# Shaping a helical minibinder against a Methanobrevibacter regulator

The target is a transcriptional regulator from the archaeon Methanobrevibacter, or possibly one domain of it.

Target sequence: MISKEEKLSLAAYVITSTYREKALTVLNENGTMIPKYIAEKCHVRSNHISKTLKELKTHDLIVCINEEAHKGRVYQITPLGCEIISLIPTIKGKTRTELNDLGEVEMK

Its site is mostly helical, mixing small and hydrophobic side chains with charged ones. The binder has 85 residues and meets it with two helices.

Starting binder: NKETNMEILNLIQELKSIGKQAEQIMDKMDEIEEEEEGGDEDAEEEMEELEKQYAELKQEMDRVLYKLRKAFLRLIEEEEEEQQQ

In silico complex, binder last:
Amino acid sequence: MISKEEKLSLAAYVITSTYREKALTVLNENGTMIPKYIAEKCHVRSNHISKTLKELKTHDLIVCINEEAHKGRVYQITPLGCEIISLIPTIKGKTRTELNDLGEVEMK
Amino acid sequence: NKETNMEILNLIQELKSIGKQAEQIMDKMDEIEEEEEGGDEDAEEEMEELEKQYAELKQEMDRVLYKLRKAFLRLIEEEEEEQQQ
């Protein structure tokens, strides 16, 4: 079982890379997908998606359903990945509030 | 606690900076692969250097993530202590 502080850190990890956030979000919205389709939906190139999927898989945010496959590997989000997606608004809201409290962020 | 919250904010900004650098490296890798066919020794050398730089950024990211996890734990513990008062 992953701790609350690790989940918060993973949420920060996801949102600090546009590629990680896009890929995880696309999988959360669309279910099982192959890398080519994920790359297309995210509007990113093959190296970006390949490295991004590997990173997400390493942190157990996604799984490959057919690891034995030579080609055509299919990915989907894990329950932990869904939890991380649900924490993203919290992390984004917290960082905006803290910047405003310190007077470092211009008003919008 | 304001001190812990400031630490968390600084660490998240550090993660953003590392993430941007990693994305730039990935962009360069894609450009090399789009312009080159396999077997070009200069392209292979440049790709190897970029992979090394990416690995170094990943290590730095891991160090920042470790610090961030500890800062979140301190924040959680501080909030629990306040509720006990």

None of these binders has been made or assayed, so every structure and outcome is a computed prediction. Each candidate is compared with the baseline, the best design so far. Numbered residues belong to the binder unless marked as the target's.

## Contacts along both binder helices

What happens with Met6 to Thr, Ile12 to Val and Leu73 to Met? Met6 rests on target Leu102, Ile12 grazes target Ala12, Thr16, Ile91 and Thr95, and Leu73 lies against target Glu5.

Result: The candidate ranks worse. Val12 packs on target Thr95 and Met73 stays on target Glu5, but Thr6 has no steady partner. Lost hydrophobic cover over target Leu102 may contribute.

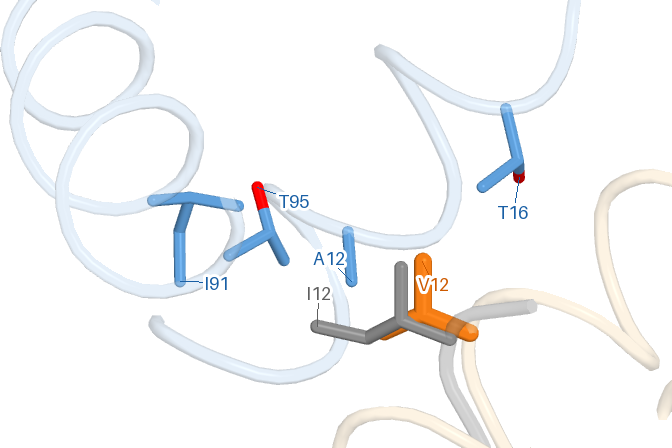
Ile12 to Val near target Ala12, Thr16, Ile91 and Thr95, with the old side chain gray, the new one orange and target residues blue. In every panel, a dashed line is a polar contact in that particular model; the text goes by what most predictions agree on, which may be fewer bonds.

Met61 leans on target Tyr13. How does Met61 to Asn fare?

Result: Predicted affinity is higher, and this becomes the baseline. Asn61 touches the same ring, so the contacts offer no clear explanation, although a shorter side chain may fit more easily.

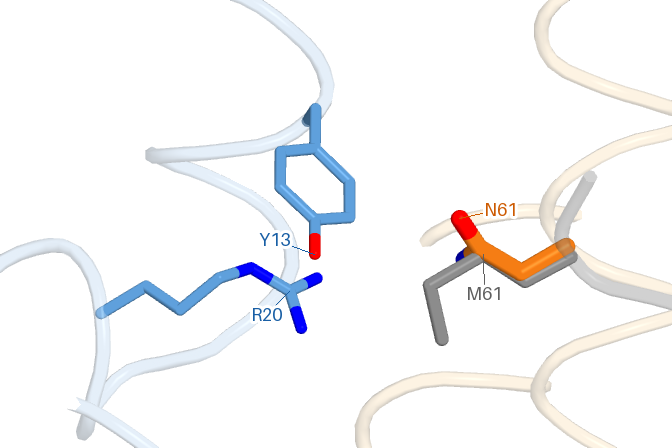
Met61 to Asn beside target Tyr13 and Arg20.

Met29 packs against target Lys51, and Glu33 hydrogen-bonds to target Asn47. What do Met29 to Gln and Glu33 to His do?

Result: The ranking is about level, so the baseline stays. Gln29 only brushes the lysine and His33 makes no lasting contact, suggesting that neither original interaction is essential.

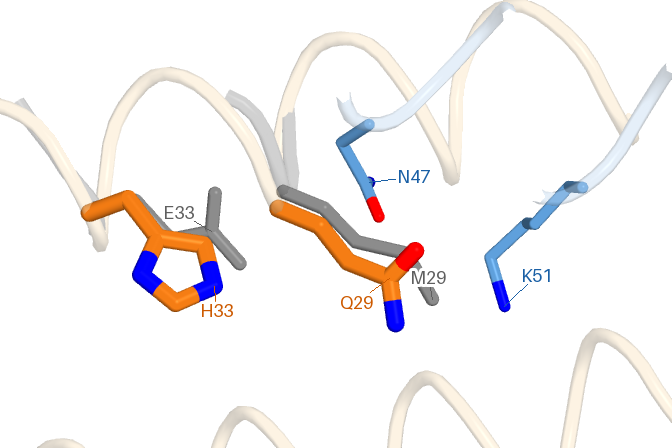
Met29 to Gln and Glu33 to His near target Asn47 and Lys51.

## Around target Glu5, Ser9 and Lys51

Glu34 forms a salt bridge with target Arg45, Leu68 sits on target Ser9, and Leu73 on target Glu5. What follows from Glu34 to Gln, Leu68 to Ser and Leu73 to Phe?

Result: The trio is predicted to diminish binding sharply. Gln34 loses the bridge, Ser68 hydrogen-bonds to target Ser9, and Phe73 keeps its partner. Hydrogen bonds from Glu33 and the Arg69 backbone vanish, while the Leu65 backbone gains one. The new bonds may be poor compensation for leucine's packing and the charge pair.

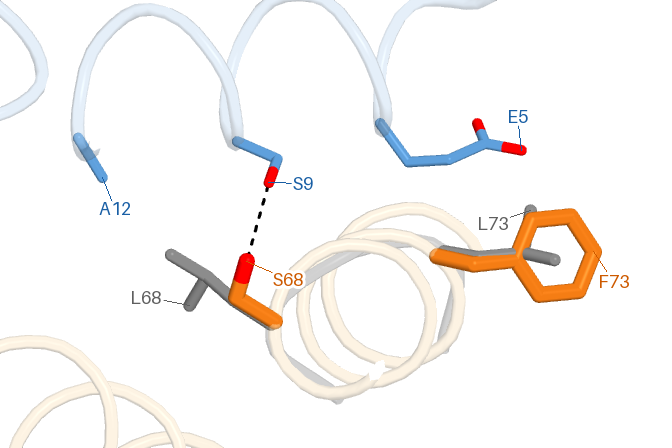
Leu68 to Ser and Leu73 to Phe near target Glu5, Ser9 and Ala12.

Glu51 pairs with target Lys51, while Leu68 covers target Ser9. How do Glu51 to Gln and Leu68 to Met compare with the baseline?

Result: They are far inferior by the score. Met68 still covers the serine, but neutral Gln51 lets go of the lysine, and Glu33 and Arg69 each lose a contact. The broken salt bridge is a plausible cause.

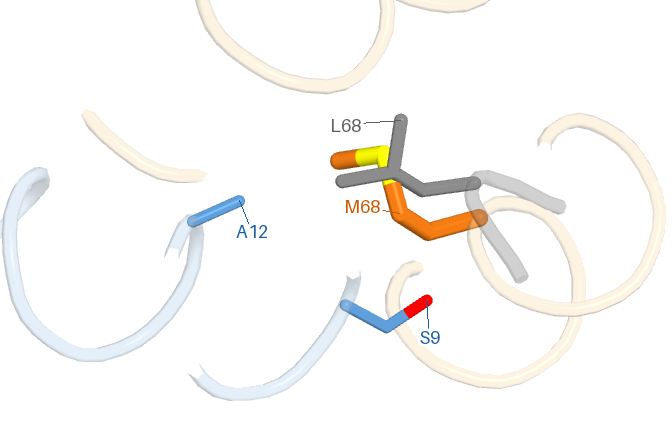
Leu68 to Met beside target Ser9 and Ala12.

Asn5 lies against target Glu98, Leu73 meets target Glu5, and Gln84 has no regular partner. What about Asn5 to Glu, Leu73 to Ala and Gln84 to Ala?

Result: Predicted affinity is lower. Glu5 and Leu9 both come off target Glu98, perhaps because the two glutamates repel. Ala73 retains its contact with less bulk, and Ala84 stays free.

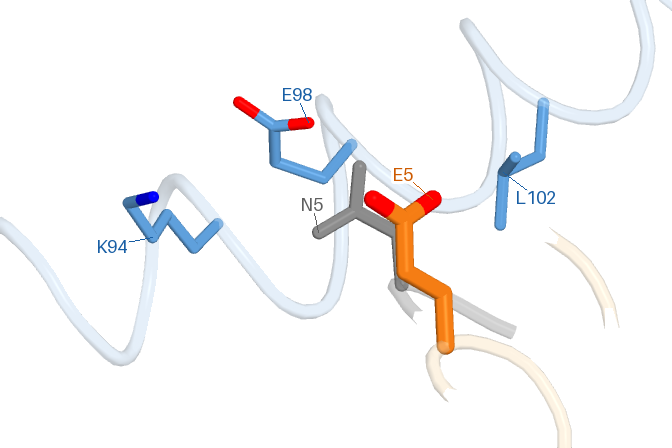
Asn5 to Glu near target Lys94, Glu98 and Leu102.

Tyr54 packs on target Lys51 and hydrogen-bonds to target Glu55, while Asn5 and Leu73 touch target Glu98 and Glu5, respectively. What is the effect of Asn5 to His, Tyr54 to Arg and Leu73 to Asn?

Result: The candidate ranks far worse, and the binder cannot be placed reliably. Swapping a ring for a positive charge beside the target lysine could be harmful, but any of the three might be responsible.

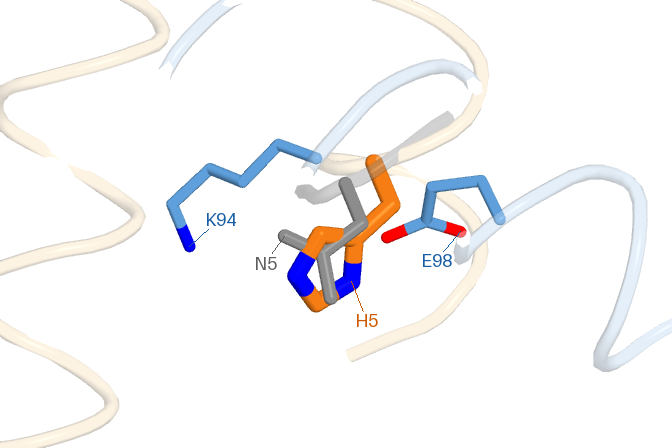
Asn5 to His near target Lys94 and Glu98.

How does Glu51 to Gln behave alongside Leu73 to Thr? The original residues bridge to target Lys51 and pack on target Glu5, respectively.

Result: This pair is predicted to destabilize the complex greatly. Thr73 keeps its contact, but Gln51, Met29 and Tyr54 all lose touch with the lysine. Both candidates carrying Gln51 fall steeply, which suggests that the charge matters, though neither isolates it.

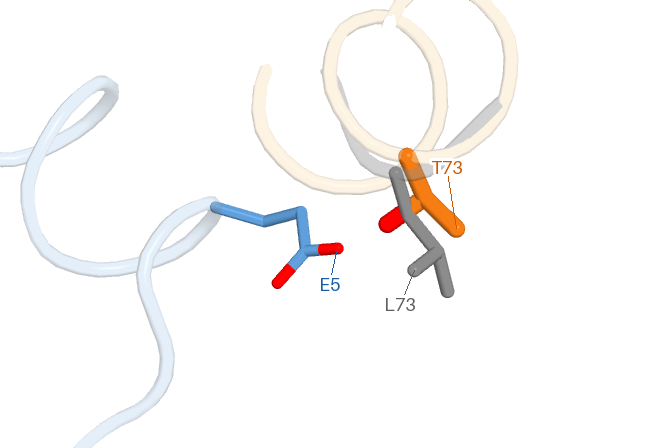
Leu73 to Thr beside target Glu5.

## Near target Asn47, Ala12 and Tyr13

Glu33 hydrogen-bonds to target Asn47. What does shortening it, Glu33 to Asp, do?

Result: Predicted affinity is essentially unchanged, and the mutation is not kept. Asp33 preserves the bond, and Met29 and Asp30 also engage that asparagine. Either acid seems to serve.

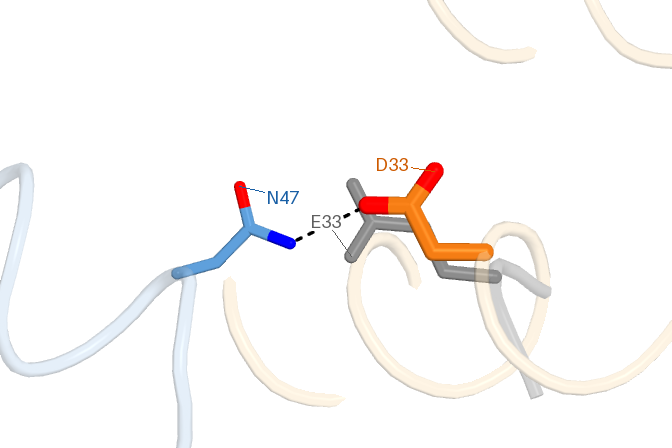
Glu33 to Asp beside target Asn47.

Ile12 nestles against target Ala12 and Thr95, Met26 against target Tyr19, His48 and Lys51, and Glu33 bonds to target Asn47. What comes of Ile12 to Trp, Met26 to Leu and Glu33 to Asp?

Result: The candidate is far inferior by the score, with no trustworthy binding position. Asp33 is tolerated alone, so suspicion falls on the bulky tryptophan, the branched leucine or both.

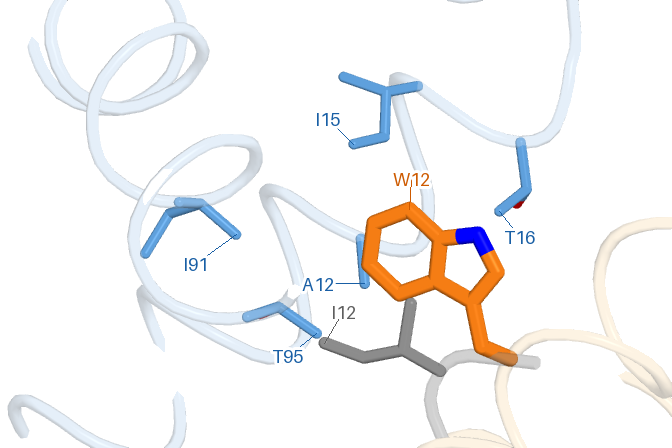
Ile12 to Trp among target Ala12, Ile15, Thr16, Ile91 and Thr95.

Asn61 touches target Tyr13. How does Asn61 to Ala rank?

Result: It roughly ties, and Asn61 stays. Ala61 leaves the tyrosine, while Leu65 adds packing on target Ser9. The earlier gain therefore probably owes more to removing methionine than to asparagine's own chemistry.

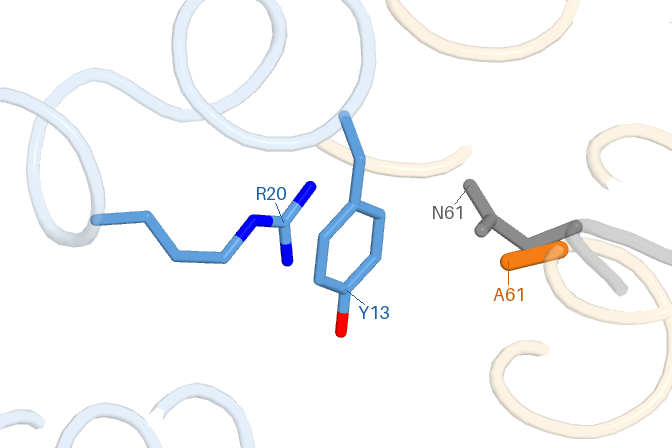
Asn61 to Ala near target Tyr13 and Arg20.

Lys16 rests on target Thr16, whereas Lys58 and Asp62 have no consistent partners. What happens with Lys16 to Ala, Lys58 to Leu and Asp62 to Glu?

Result: Together they are predicted to boost binding, and all three join the baseline. Ala16 keeps its contact, Leu58 packs on target Glu55, and the longer Glu62 hydrogen-bonds to target His59. Leu65 gains target Ser9, though Glu34 loses its salt bridge. A broader helix 2 interface may explain the gain, but no single mutation can be credited.

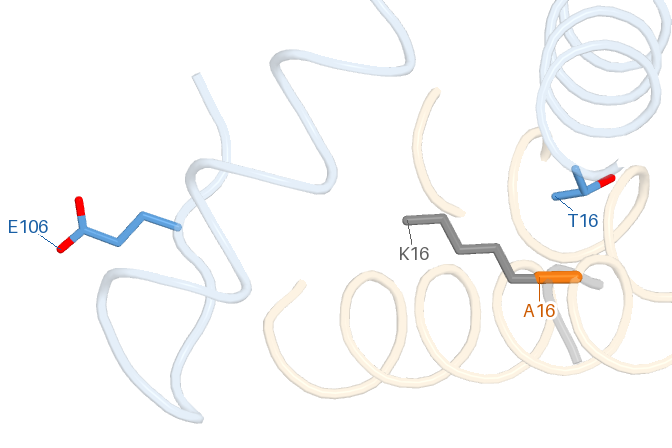
Lys16 to Ala near target Thr16 and Glu106.

Leu15 covers target Ala12 and Thr16, Leu65 covers target Ser9 and Tyr13, and Phe72 spans target Glu5, Leu8, Ser9 and Ile91. How do Leu15 to Phe, Leu65 to Tyr and Phe72 to Ile fare?

Result: They rank much worse, and the modelled arrangement becomes uncertain. Two added rings may crowd the target helix, while isoleucine may underfill the phenylalanine's space.

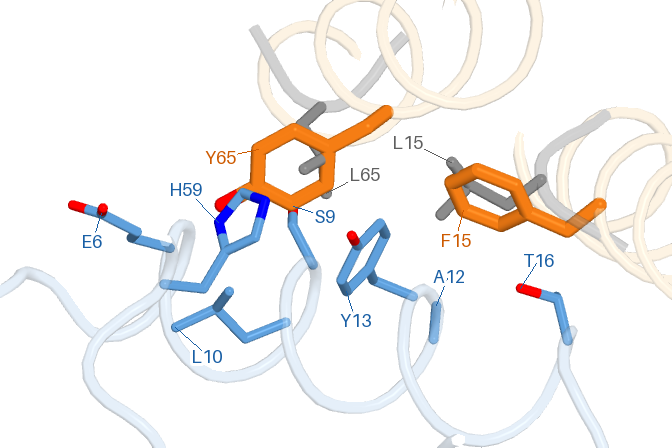
Leu65 to Tyr and Leu15 to Phe around target Ser9, Ala12, Tyr13 and Thr16.

Lys2 has no stable contact, and Leu15 lies over target Ala12 and Thr16. What about Lys2 to Arg with Leu15 to Met?

Result: The pair is superior by the score and is carried forward. Arg2 skims target Leu102, and Met15 now packs on target Tyr13 and Thr16. Asn61 leaves that tyrosine, and Arg69 loses a backbone hydrogen bond. Flexible methionine may follow this surface better, although arginine could also contribute.

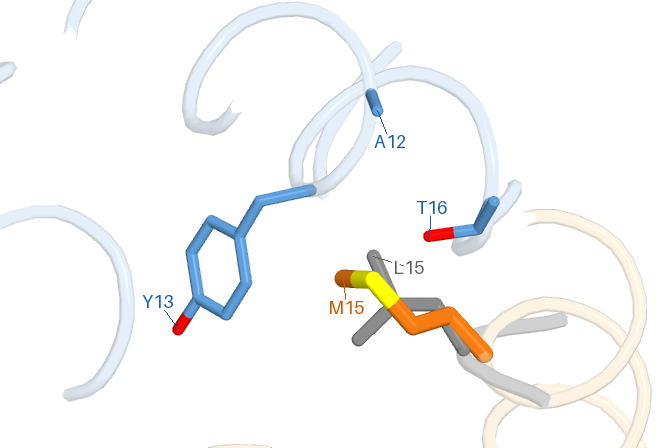
Leu15 to Met beside target Ala12, Tyr13 and Thr16.

## The charged margins of the site

Leu75 just reaches target Lys94. What does Leu75 to Lys do?

Result: The ranking hardly moves, and the baseline holds. Lys75 is equally peripheral, which probably explains why like charges are tolerated. Leu9 slips off target Thr95.

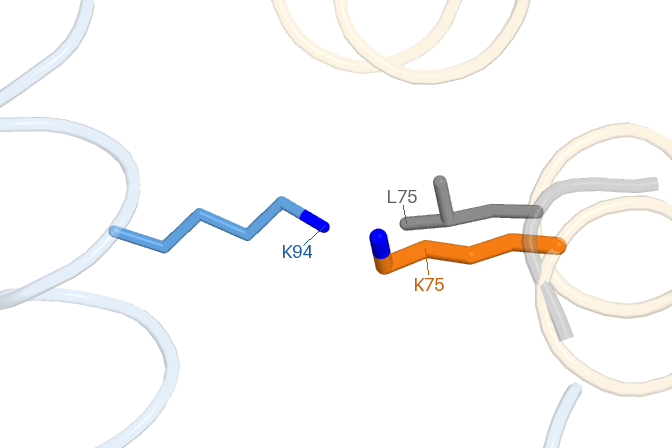
Leu75 to Lys near target Lys94.

Asp30 packs on target Arg45 and His48, making a salt bridge to the first and a hydrogen bond to the second. How does Asp30 to Val compare?

Result: It is comparable by the score and is not adopted. Val30 retains only the packing, while Asp27 and Glu33 gain hydrogen bonds to target Tyr19 and Asn47, respectively. These neighbors may make up the difference.

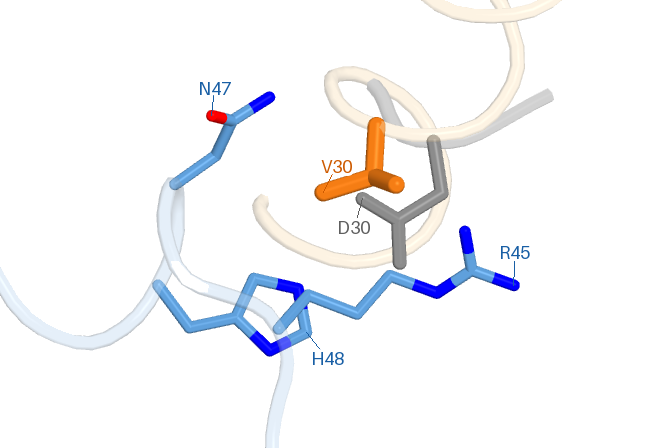
Asp30 to Val beside target Arg45, Asn47 and His48.

Gln13 has no settled partner on the target. What follows from Gln13 to Arg?

Result: Predicted affinity is about the same, so Gln13 remains. Arg13 forms a salt bridge with target Glu104, while the Met26 backbone loses its hydrogen bond to target His48. A charge pair near the target's chain end may be too exposed to add much.

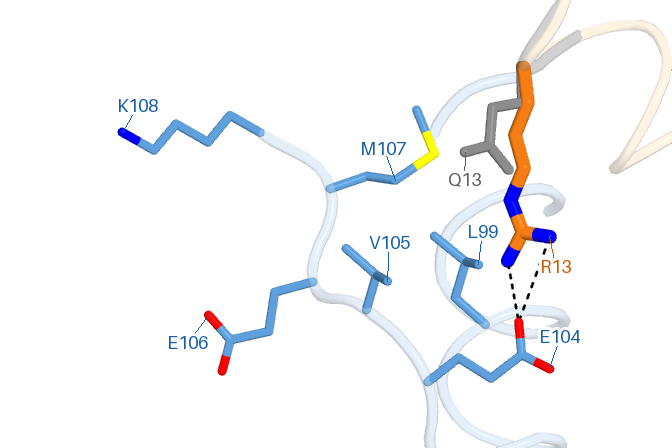
Gln13 to Arg near target Leu99 and the stretch from Glu104 to Lys108.

## The whole interface

The best design combines Lys2 to Arg, Leu15 to Met, Lys16 to Ala, Lys58 to Leu, Met61 to Asn and Asp62 to Glu. It ranks far better than the start, with a confidently modelled interface.

Best binder: NRETNMEILNLIQEMASIGKQAEQIMDKMDEIEEEEEGGDEDAEEEMEELEKQYAELLQENERVLYKLRKAFLRLIEEEEEEQQQ

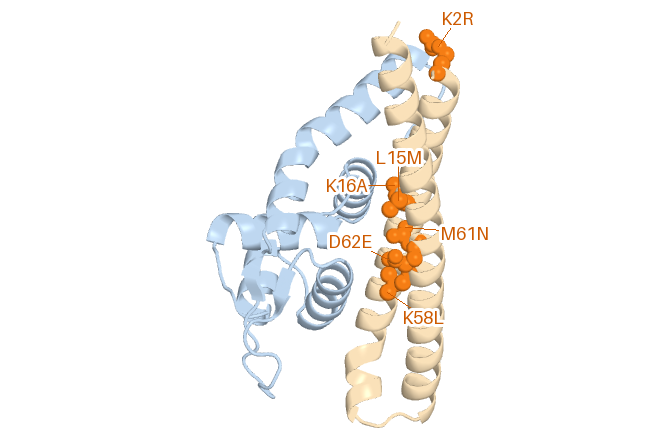
The whole complex, with the target pale blue, the binder pale orange and side chains that differ from the start as orange spheres.

The predictions favor close hydrophobic packing along the target helix from Glu5 to Thr16, supplied by Ile12, Met15, Leu65, Leu68, Phe72 and Leu73. Met6 and Leu9 extend it to the target's Thr95 to Leu102 stretch. Around target Lys51, they favor acidic Glu51, aromatic Tyr54 and flexible Met26, with Leu58 and Glu62 reaching target Glu55 and His59. Most of these preferences rest on grouped mutations, so individual roles remain inferred.

Position 61 does better with asparagine or alanine than with methionine. Positions 13, 29, 30, 33 and 75 tolerate the changes tried, and an extra salt bridge does not guarantee a gain. The predictions counsel against neutralizing Glu51, adding large rings at 12, 15 or 65, or placing an acid at 5. Every candidate that replaces Leu68 or Leu73 also ranks worse, though always with other mutations present.